Nanobody design against a Vibrio thioesterase

Target thioesterase: MKITEFIKTFDVRFTDLNAGNHLSNHMFLAYITDHLSCYLNEHGWSLGNIYGYSTLLTEVSIKFKREVFEFDQVTLRISETNIKSRKLSIHFTATVKDKIVATSVHDYSLMKDNRISSISEDVTKLFLI

Starting nanobody, numbered sequentially along the chain: QVQLVESGGGLVQAGGSLRLSCAASGSISNIFIMGWYRQAPGKERELVAAIISDGSTYYADSVKGRFTISRDNAKNTVYLQMNSLKPEDTAVYYCNFDVLSDSGGRSDGNEYWGKGTPVTVSS

Backbone model:
């Protein structure tokens, strides 16, 4: 299963809401982290162990377009990946009823023995679109 | 008042190609997403492809590898190159521009739609 074929849906819960009665911004990060964790688990890996490397999240940029309310069903997709020698960028798209409500870019480094490593061919194959 | 104008639709045989274009009739600020939706008879409208302001792209699974979205930022124009067309791609294709609100409220009212361009793929 390619990473772009791994699609998950979640229902917004009351405990996910902020004081303005819409999905809290930090809950997007939590659900996105879970999405990536689940994808890696489907391939026998985890955020703490991809071919012996751990992941380090170095930057997140989230753009919110539409408010998301309790009982909305949010679909998360990985829409793009970009691999440079030492940086993996993963682009997420969130939709509600086929409308994009948010997008994000998450930059990761791979770590082994407390050092950032070049991204290997084996790791690259997990993130090919 | 700004309108989106689509072009490039029509009738094509299976395996063929079409290129859709969509341009704004005027100036639009703060465009966040340029996208293409389609609606087949008796079905709900679905998002087909989008290009976000940072240049990243989205494709529905049914079109990935066959369709390519691109844009010309200087002209506020979005394109959809449709290759290896199948009869199930038959639909009316709608252009959509989503813009960011200045108010801090996130709203469905900050978008523009084209009138649609029909695409028919014969078997």
């Amino acid at each position: 299963m390619k990473i772009t074929e791994f699609i998950k849906t979640f229902d917004v819960r009351f405990t996910d809401l902020n004081a303005g009665n819409h999905l809290s911004n930090h809950m997007f990060l939590a659900y996105i982290t879970d999405h990536l964790s689940c994808y890696l688990n489907e391939h026998g890996w985890s955020l703490g162990n991809i071919y012996g490397y751990s992941t380090l999240l170095t930057e997140v940029s989230i753009k919110f377009k539409r408010e998301v309310f309790e009982f909305d069903q949010v679909t998360l997709r990985i829409s793009e990946t970009n691999i440079k020698s030492r940086k993996l960028s993963i682009h997420f798209t969130a939709t509600v009823k086929d409308k994009i409500v948010a997008t994000s870019v998450h930059d990761y480094s791979l770590m082994k023995d407390n050092r950032i490593s070049s991204i290997s061919e084996d790791v690259t194959k997990l993130f090919l679109i | 008042q700004v309108q989106l104008v689509e072009s490039g639709g029509g009738l094509v045989q299976a395996g063929g190609s079409l290129r859709l274009s969509c341009a704004a009739s005027g100036s639009i600020s703060n465009i966040f997403i340029m996208g293409w939706y389609r609606q087949a008879p008796g079905k709900e409208r679905e998002l087909v492809a989008a290009i976000i302001s940072d240049g990243s792209t989205y494709y529905a699974d049914s079109v990935k590898g066959r369709f390519t979205i691109s844009r010309d930022n200087a002209k506020n124009t979005v394109y959809l190159q449709m290759n290896s067309l199948k009869p199930e791609d038959t639909a009316v294709y709608y252009c959509n521009f989503d813009v960011l609100s200045d108010s801090g409220g996130r709203s469905d009212g900050n978008e523009y739609w084209g009138k649609g361009t029909p695409v028919t793929v014969s078997s």

Structures and outcomes alike were computed, not measured, so every judgment of binding rests on a predicted score for the interface.

The first trial, R106K in CDR3, was predicted to bind worse than the starting design. The arginine had hydrogen-bonded to target N25 and lain along target F64 through E67. The lysine variant could not be placed reliably, but keeping the positive charge was evidently not enough. The starting design remained the incumbent.

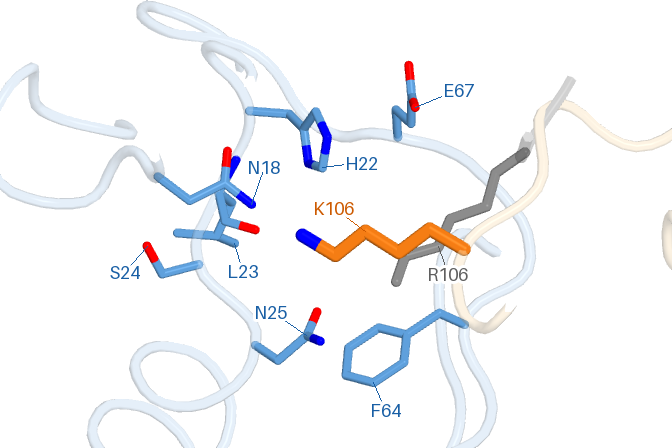
R106K laid onto the earlier pose near target N25, F64 and E67, with the old side chain gray, the new one orange and target residues blue. The close-ups each come from a single predicted structure, whose polar contacts are dashed; the discussion ignores those that don't recur across predictions.

D108N, also in CDR3, left predicted affinity about level and was not kept. It gave up a salt bridge to target R66 and made a hydrogen bond to the backbone of target E67, which may have offset the loss.

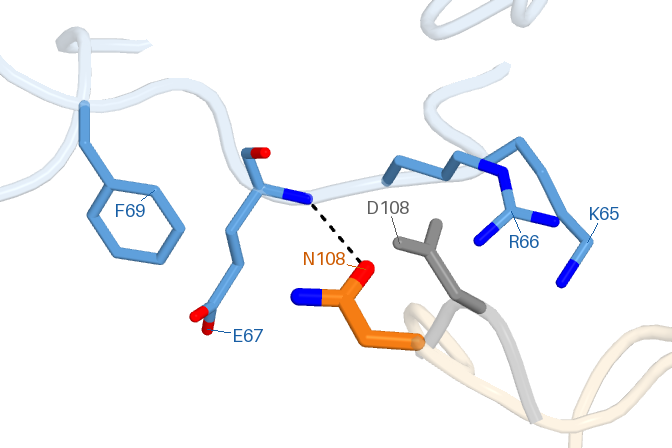
D108N beside target K65, R66 and E67.

F32N/R106K came out far behind in the prediction and yielded no dependable pose. In CDR1, F32 had rested against target K63, K65 and T103. Since R106K alone had cost less, replacing this ring with a small amide probably added to the damage.

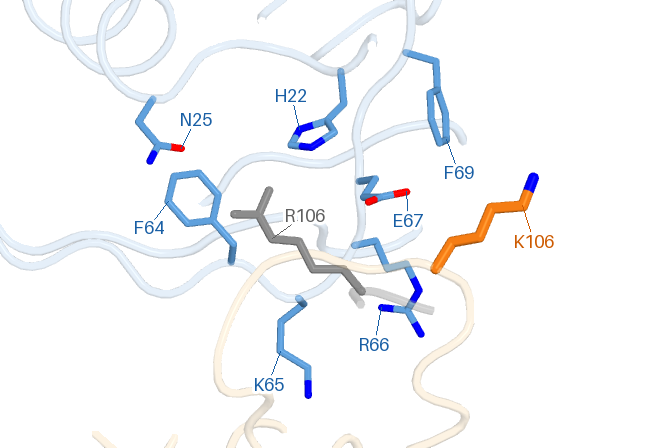
R106K near target N25 and F64 through E67.

S53F/V99Q was expected to reduce affinity. In CDR2, S53 had hydrogen-bonded to target K63, which phenylalanine's side chain cannot do, while V99 in CDR3 had held target K65 through its backbone. The variant's placement was uncertain, and the two effects could not be separated.

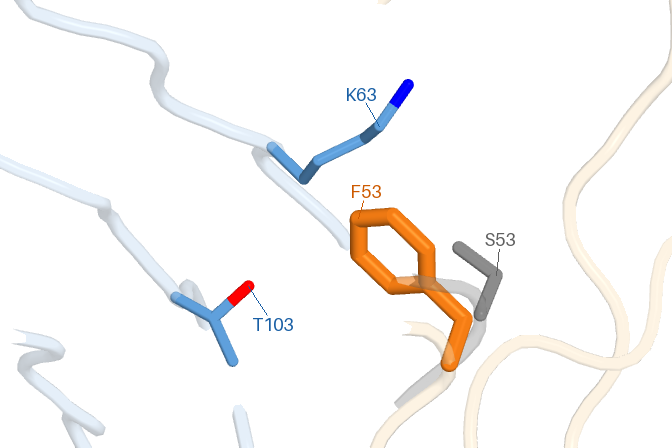
S53F near target K63 and T103.

T57R in CDR2 was predicted to bind better and became the incumbent. The threonine had only grazed target S79 and E80, and the arginine merely brushed S79. Elsewhere, binder S107 gained a hydrogen bond between its backbone and that of target K65, while binder R106 lost its packing on target R66. The direct contacts did not explain the gain, although attraction to the nearby acidic E80 was plausible.

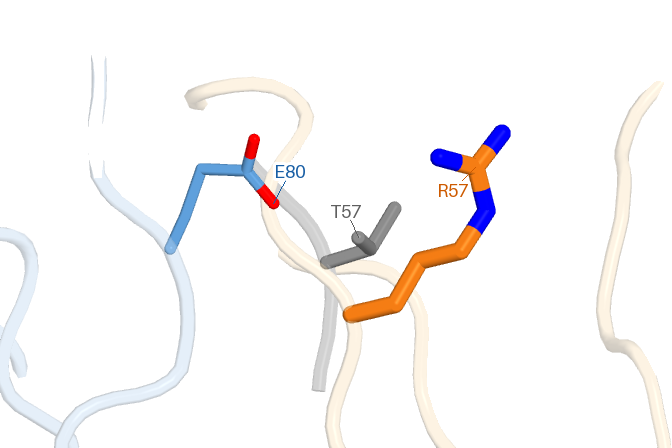
T57R near target E80.

With I33S/L100W, the design came out ahead in the prediction, and both changes were carried forward. In CDR3, the leucine had hardly reached target K65, whereas the tryptophan lay against target K63, F64 and K65. A broad ring suits the long hydrocarbon stems of lysines and may have driven the gain, though it was not tried alone. In CDR1, the serine gave up the isoleucine's contact with target I100, but binder F32 now touched that residue. Framework D61 also gained a salt bridge to target R77.

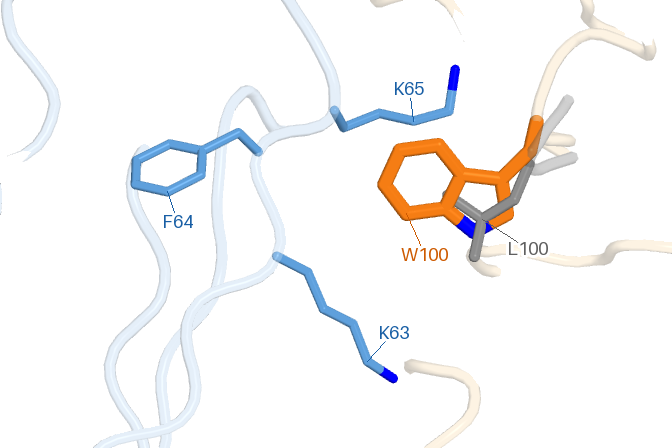
L100W beside target K63, F64 and K65.

V99K in CDR3 made no appreciable difference to the score and was not adopted. The hydrogen bond to target K65 survived, as one made by the binder's backbone can when the side chain is swapped.

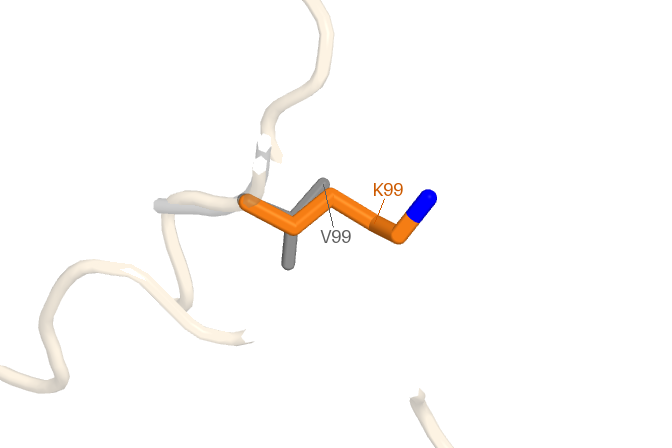
V99K, with no target residue close enough to be drawn.

The CDR2 pair S56R/Y58N was inferior by the score. The serine had touched only target H91, and the arginine added packing on target V105 and hydrogen bonds to target T103 and the S104 backbone. The asparagine hydrogen-bonded to target T93 but lacked the tyrosine's packing and hydrogen bond with target R77. Binder S53 also lost its bond to target K63. These losses may have outweighed the new polar contacts, which must pay for the water they displace.

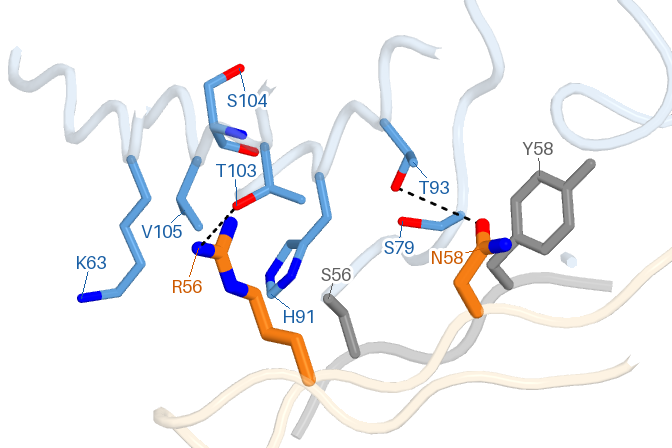
S56R/Y58N among target H91, T93, T103 and V105.

F32Y/A50S was predicted to destabilize the complex greatly. In CDR1, F32 had sat among target K63, K65, I100 and T103, and A50 in CDR2 had just reached target I100. Each change added a hydroxyl near that nonpolar isoleucine, possibly at a cost, but there was no trustworthy pose to inspect.

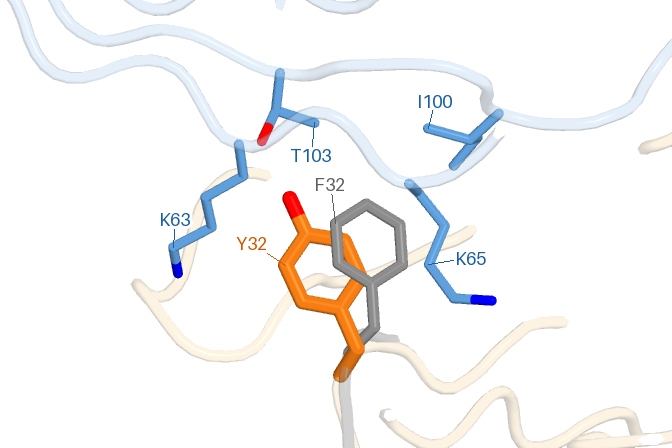
F32Y laid onto the earlier pose near target K63, K65, I100 and T103.

A50F/S107V was predicted to bind much worse. Where the CDR2 alanine had scarcely made contact, phenylalanine pressed on target T93, T95 and I100. The CDR3 valine, like the serine before it, stayed marginal to target K65. Meanwhile, binder F32 and S53 lost target K63, and framework L47 lost target I100, suggesting that the new bulk displaced established contacts.

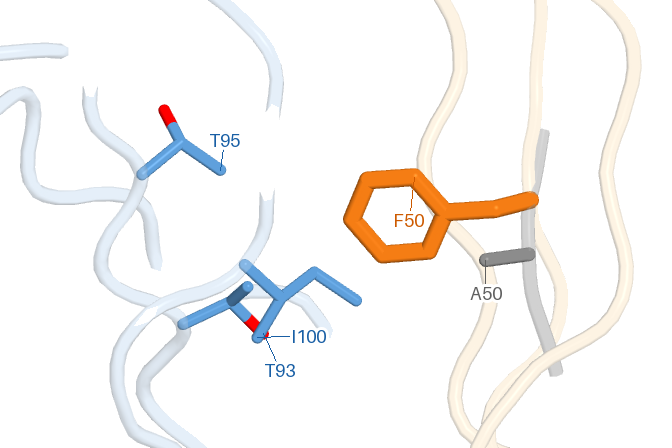
A50F against target T93, T95 and I100.

In CDR2, S53N/Y58G was far inferior by the score. The asparagine preserved the hydrogen bond to target K63, but glycine gave up the tyrosine's hold on target R77 and T93, and the salt bridge from binder D61 to R77 disappeared too. Removing the ring was the likelier cause, although glycine's flexibility or the asparagine could have contributed.

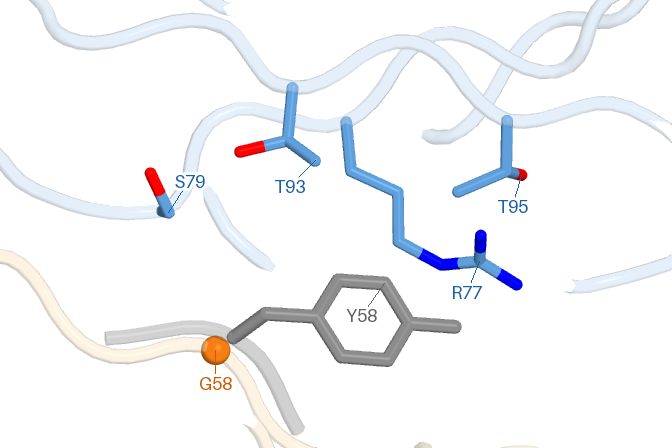
Y58G near target R77, S79, T93 and T95.

F32Y alone came out behind in the prediction. The CDR1 tyrosine still packed on target K65, I100 and T103, and it added hydrogen bonds to the T103 side chain and the backbones of target K63 and T103. Burying the hydroxyl may have cost more than these bonds returned. The loss was smaller than with F32Y/A50S, implying that A50S had done harm of its own there.

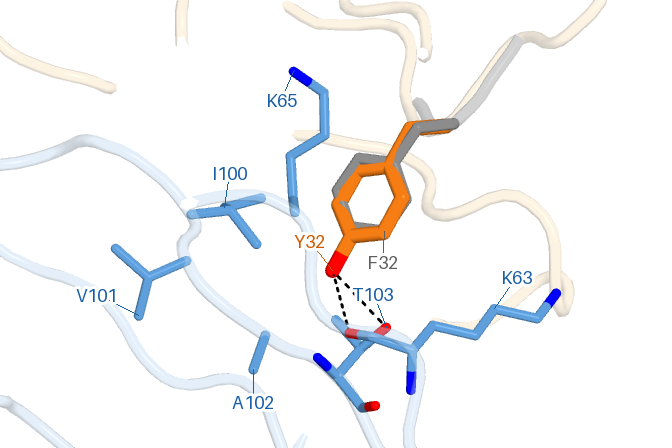
F32Y among target K63, K65, I100 and T103.

D98G in CDR3 was expected to reduce affinity sharply. The aspartate had formed salt bridges with both target K65 and R66, and without it no convincing pose emerged. Loss of the charge paired with this basic patch was a likely reason, perhaps along with a looser loop.

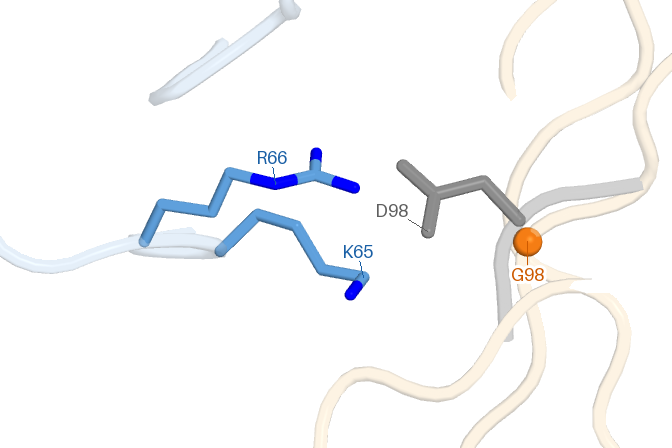
D98G laid onto the earlier pose beside target K65 and R66.

For R106Q in CDR3, the prediction was essentially unchanged, and the incumbent stayed. Glutamine lost the hydrogen bond to target N25 but kept the packing on target F64, K65 and R66, adding contact with target E67 and a hydrogen bond to its backbone. Positive charge thus seemed dispensable here. Arginine and glutamine both end in flat hydrogen-bonding groups, which might explain why they fared better than lysine.

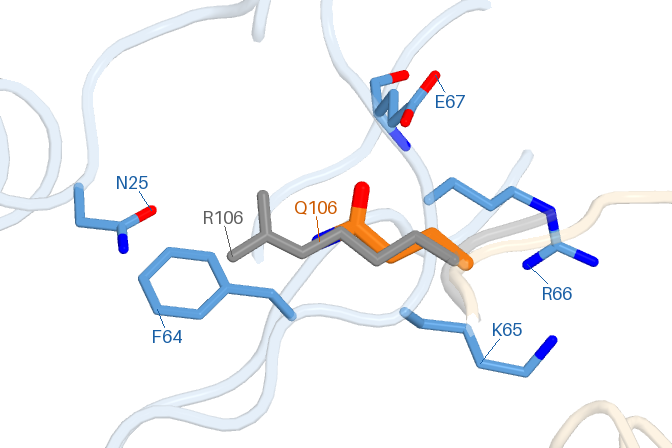
R106Q near target N25 and F64 through E67.

D98E/V99E in CDR3 fell far behind in the prediction. Binder E98 kept the salt bridge to target R66 but not the one to target K65, and the backbone bond from binder position 99 to K65 was lost. Binder F32 and S53 also slipped off target K63. Extra negative charge did not help despite the basic surface, perhaps because the longer side chain at 98 disturbed the loop's fit.

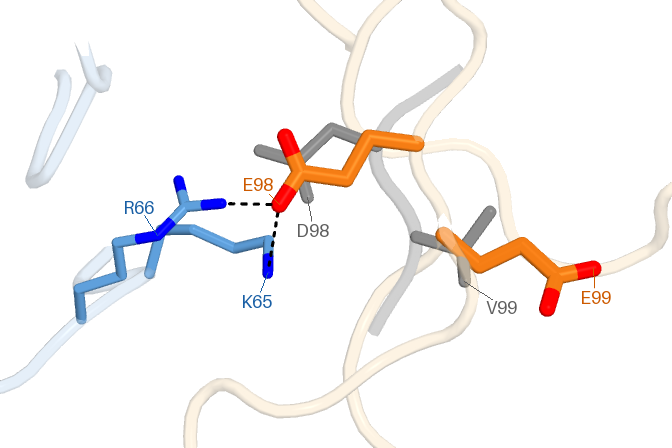
D98E/V99E beside target K65 and R66.

D98T/R106F, both in CDR3, was predicted to bind far worse and had no reliable placement. Threonine could not reproduce the salt bridges to target K65 and R66, nor phenylalanine the hydrogen bond to target N25. The result fitted a need for binder D98, leaving the effect of R106F itself unknown.

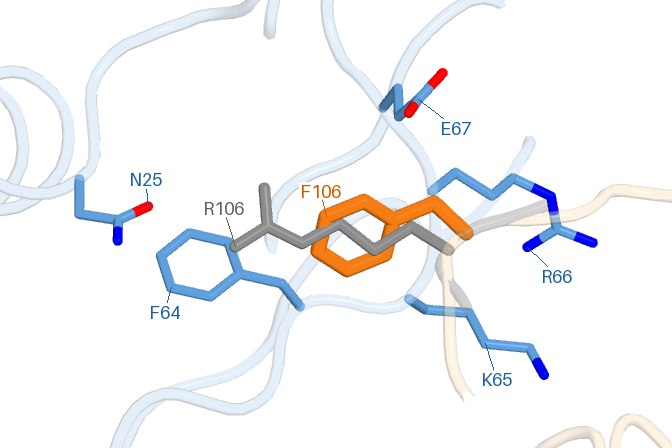
R106F near target N25 and F64 through E67.

S56P/W100Y scored on a par with the incumbent and was not retained. In CDR2, proline touched target H91 as serine had. In CDR3, tyrosine kept the packing on target K65 and exchanged tryptophan's wider coverage of target K63 and F64 for a hydrogen bond to the F64 backbone. Either ring appeared workable, unless the two changes had offsetting effects.

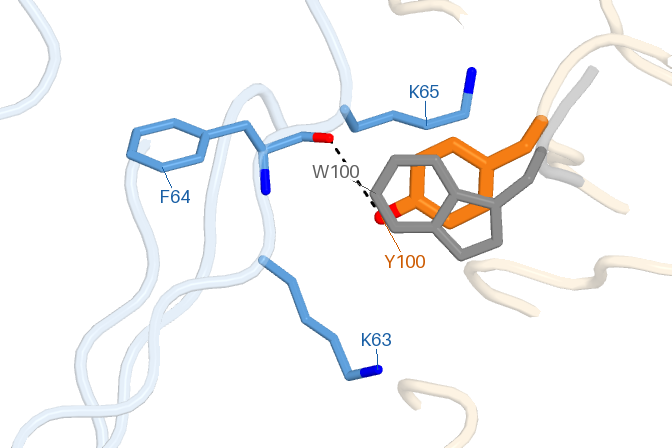
W100Y beside target K63, F64 and K65.

I52F/S56Y in CDR2 was expected to enhance affinity and became the incumbent. The isoleucine had contacted only target T103, while phenylalanine also reached target H91 and I100. Tyrosine extended the serine's contact with H91 to target E80 and V105. Binder D54 gained a salt bridge to target K63, and binder Y58 gained packing on target S79, though binder R106 lost its contact with target K65. The two rings probably covered this face of the target's strands more fully, but their separate shares were unknown.

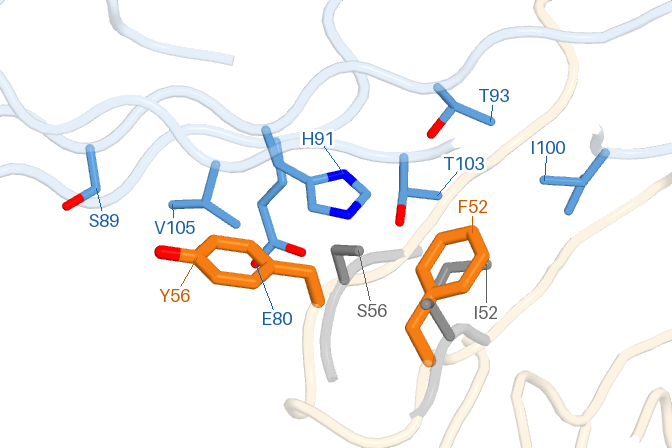
I52F/S56Y near target E80, H91, I100, T103 and V105.

That design was the best overall. It carried I33S/I52F/S56Y/T57R/L100W, had a confidently modelled interface and was predicted to bind far better than the start. In its model, binder R57 formed a salt bridge with target E80, a contact not seen when the arginine was introduced.

Final nanobody: QVQLVESGGGLVQAGGSLRLSCAASGSISNIFSMGWYRQAPGKERELVAAIFSDGYRYYADSVKGRFTISRDNAKNTVYLQMNSLKPEDTAVYYCNFDVWSDSGGRSDGNEYWGKGTPVTVSS

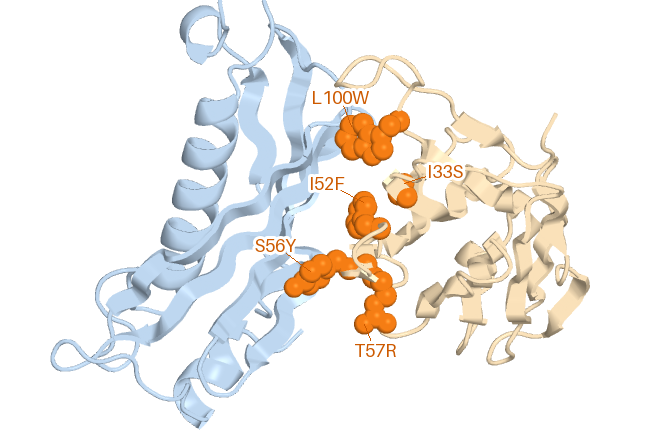
The whole final complex, with the target pale blue, the binder pale orange and side chains that differ from the start shown as orange spheres.

The predictions favored aromatic side chains spread across the target's strands: binder F32 against target K63, K65, I100 and T103; F52 and Y56 around target H91; Y58 on target R77 and T93; and tryptophan, or possibly tyrosine, at binder position 100 along target K63 to K65. They favored aspartate at binder position 98 to pair with target K65 and R66, supported by the backbone bond from position 99, and arginine at binder position 57 near target E80. Binder S53 and D54 supplied polar partners for target K63, and framework Y37 and L47 anchored target D98.

There was latitude for lysine at binder position 99, glutamine at 106 and asparagine at 108. The predictions argued against tyrosine at binder position 32, lysine at 106 and replacing binder D98. From paired changes only, they also argued against altering binder A50 or removing the ring of binder Y58. Added hydrogen bonds or bulk were no guarantee of a better prediction, particularly when the existing contacts with target K63, K65 and R77 were lost.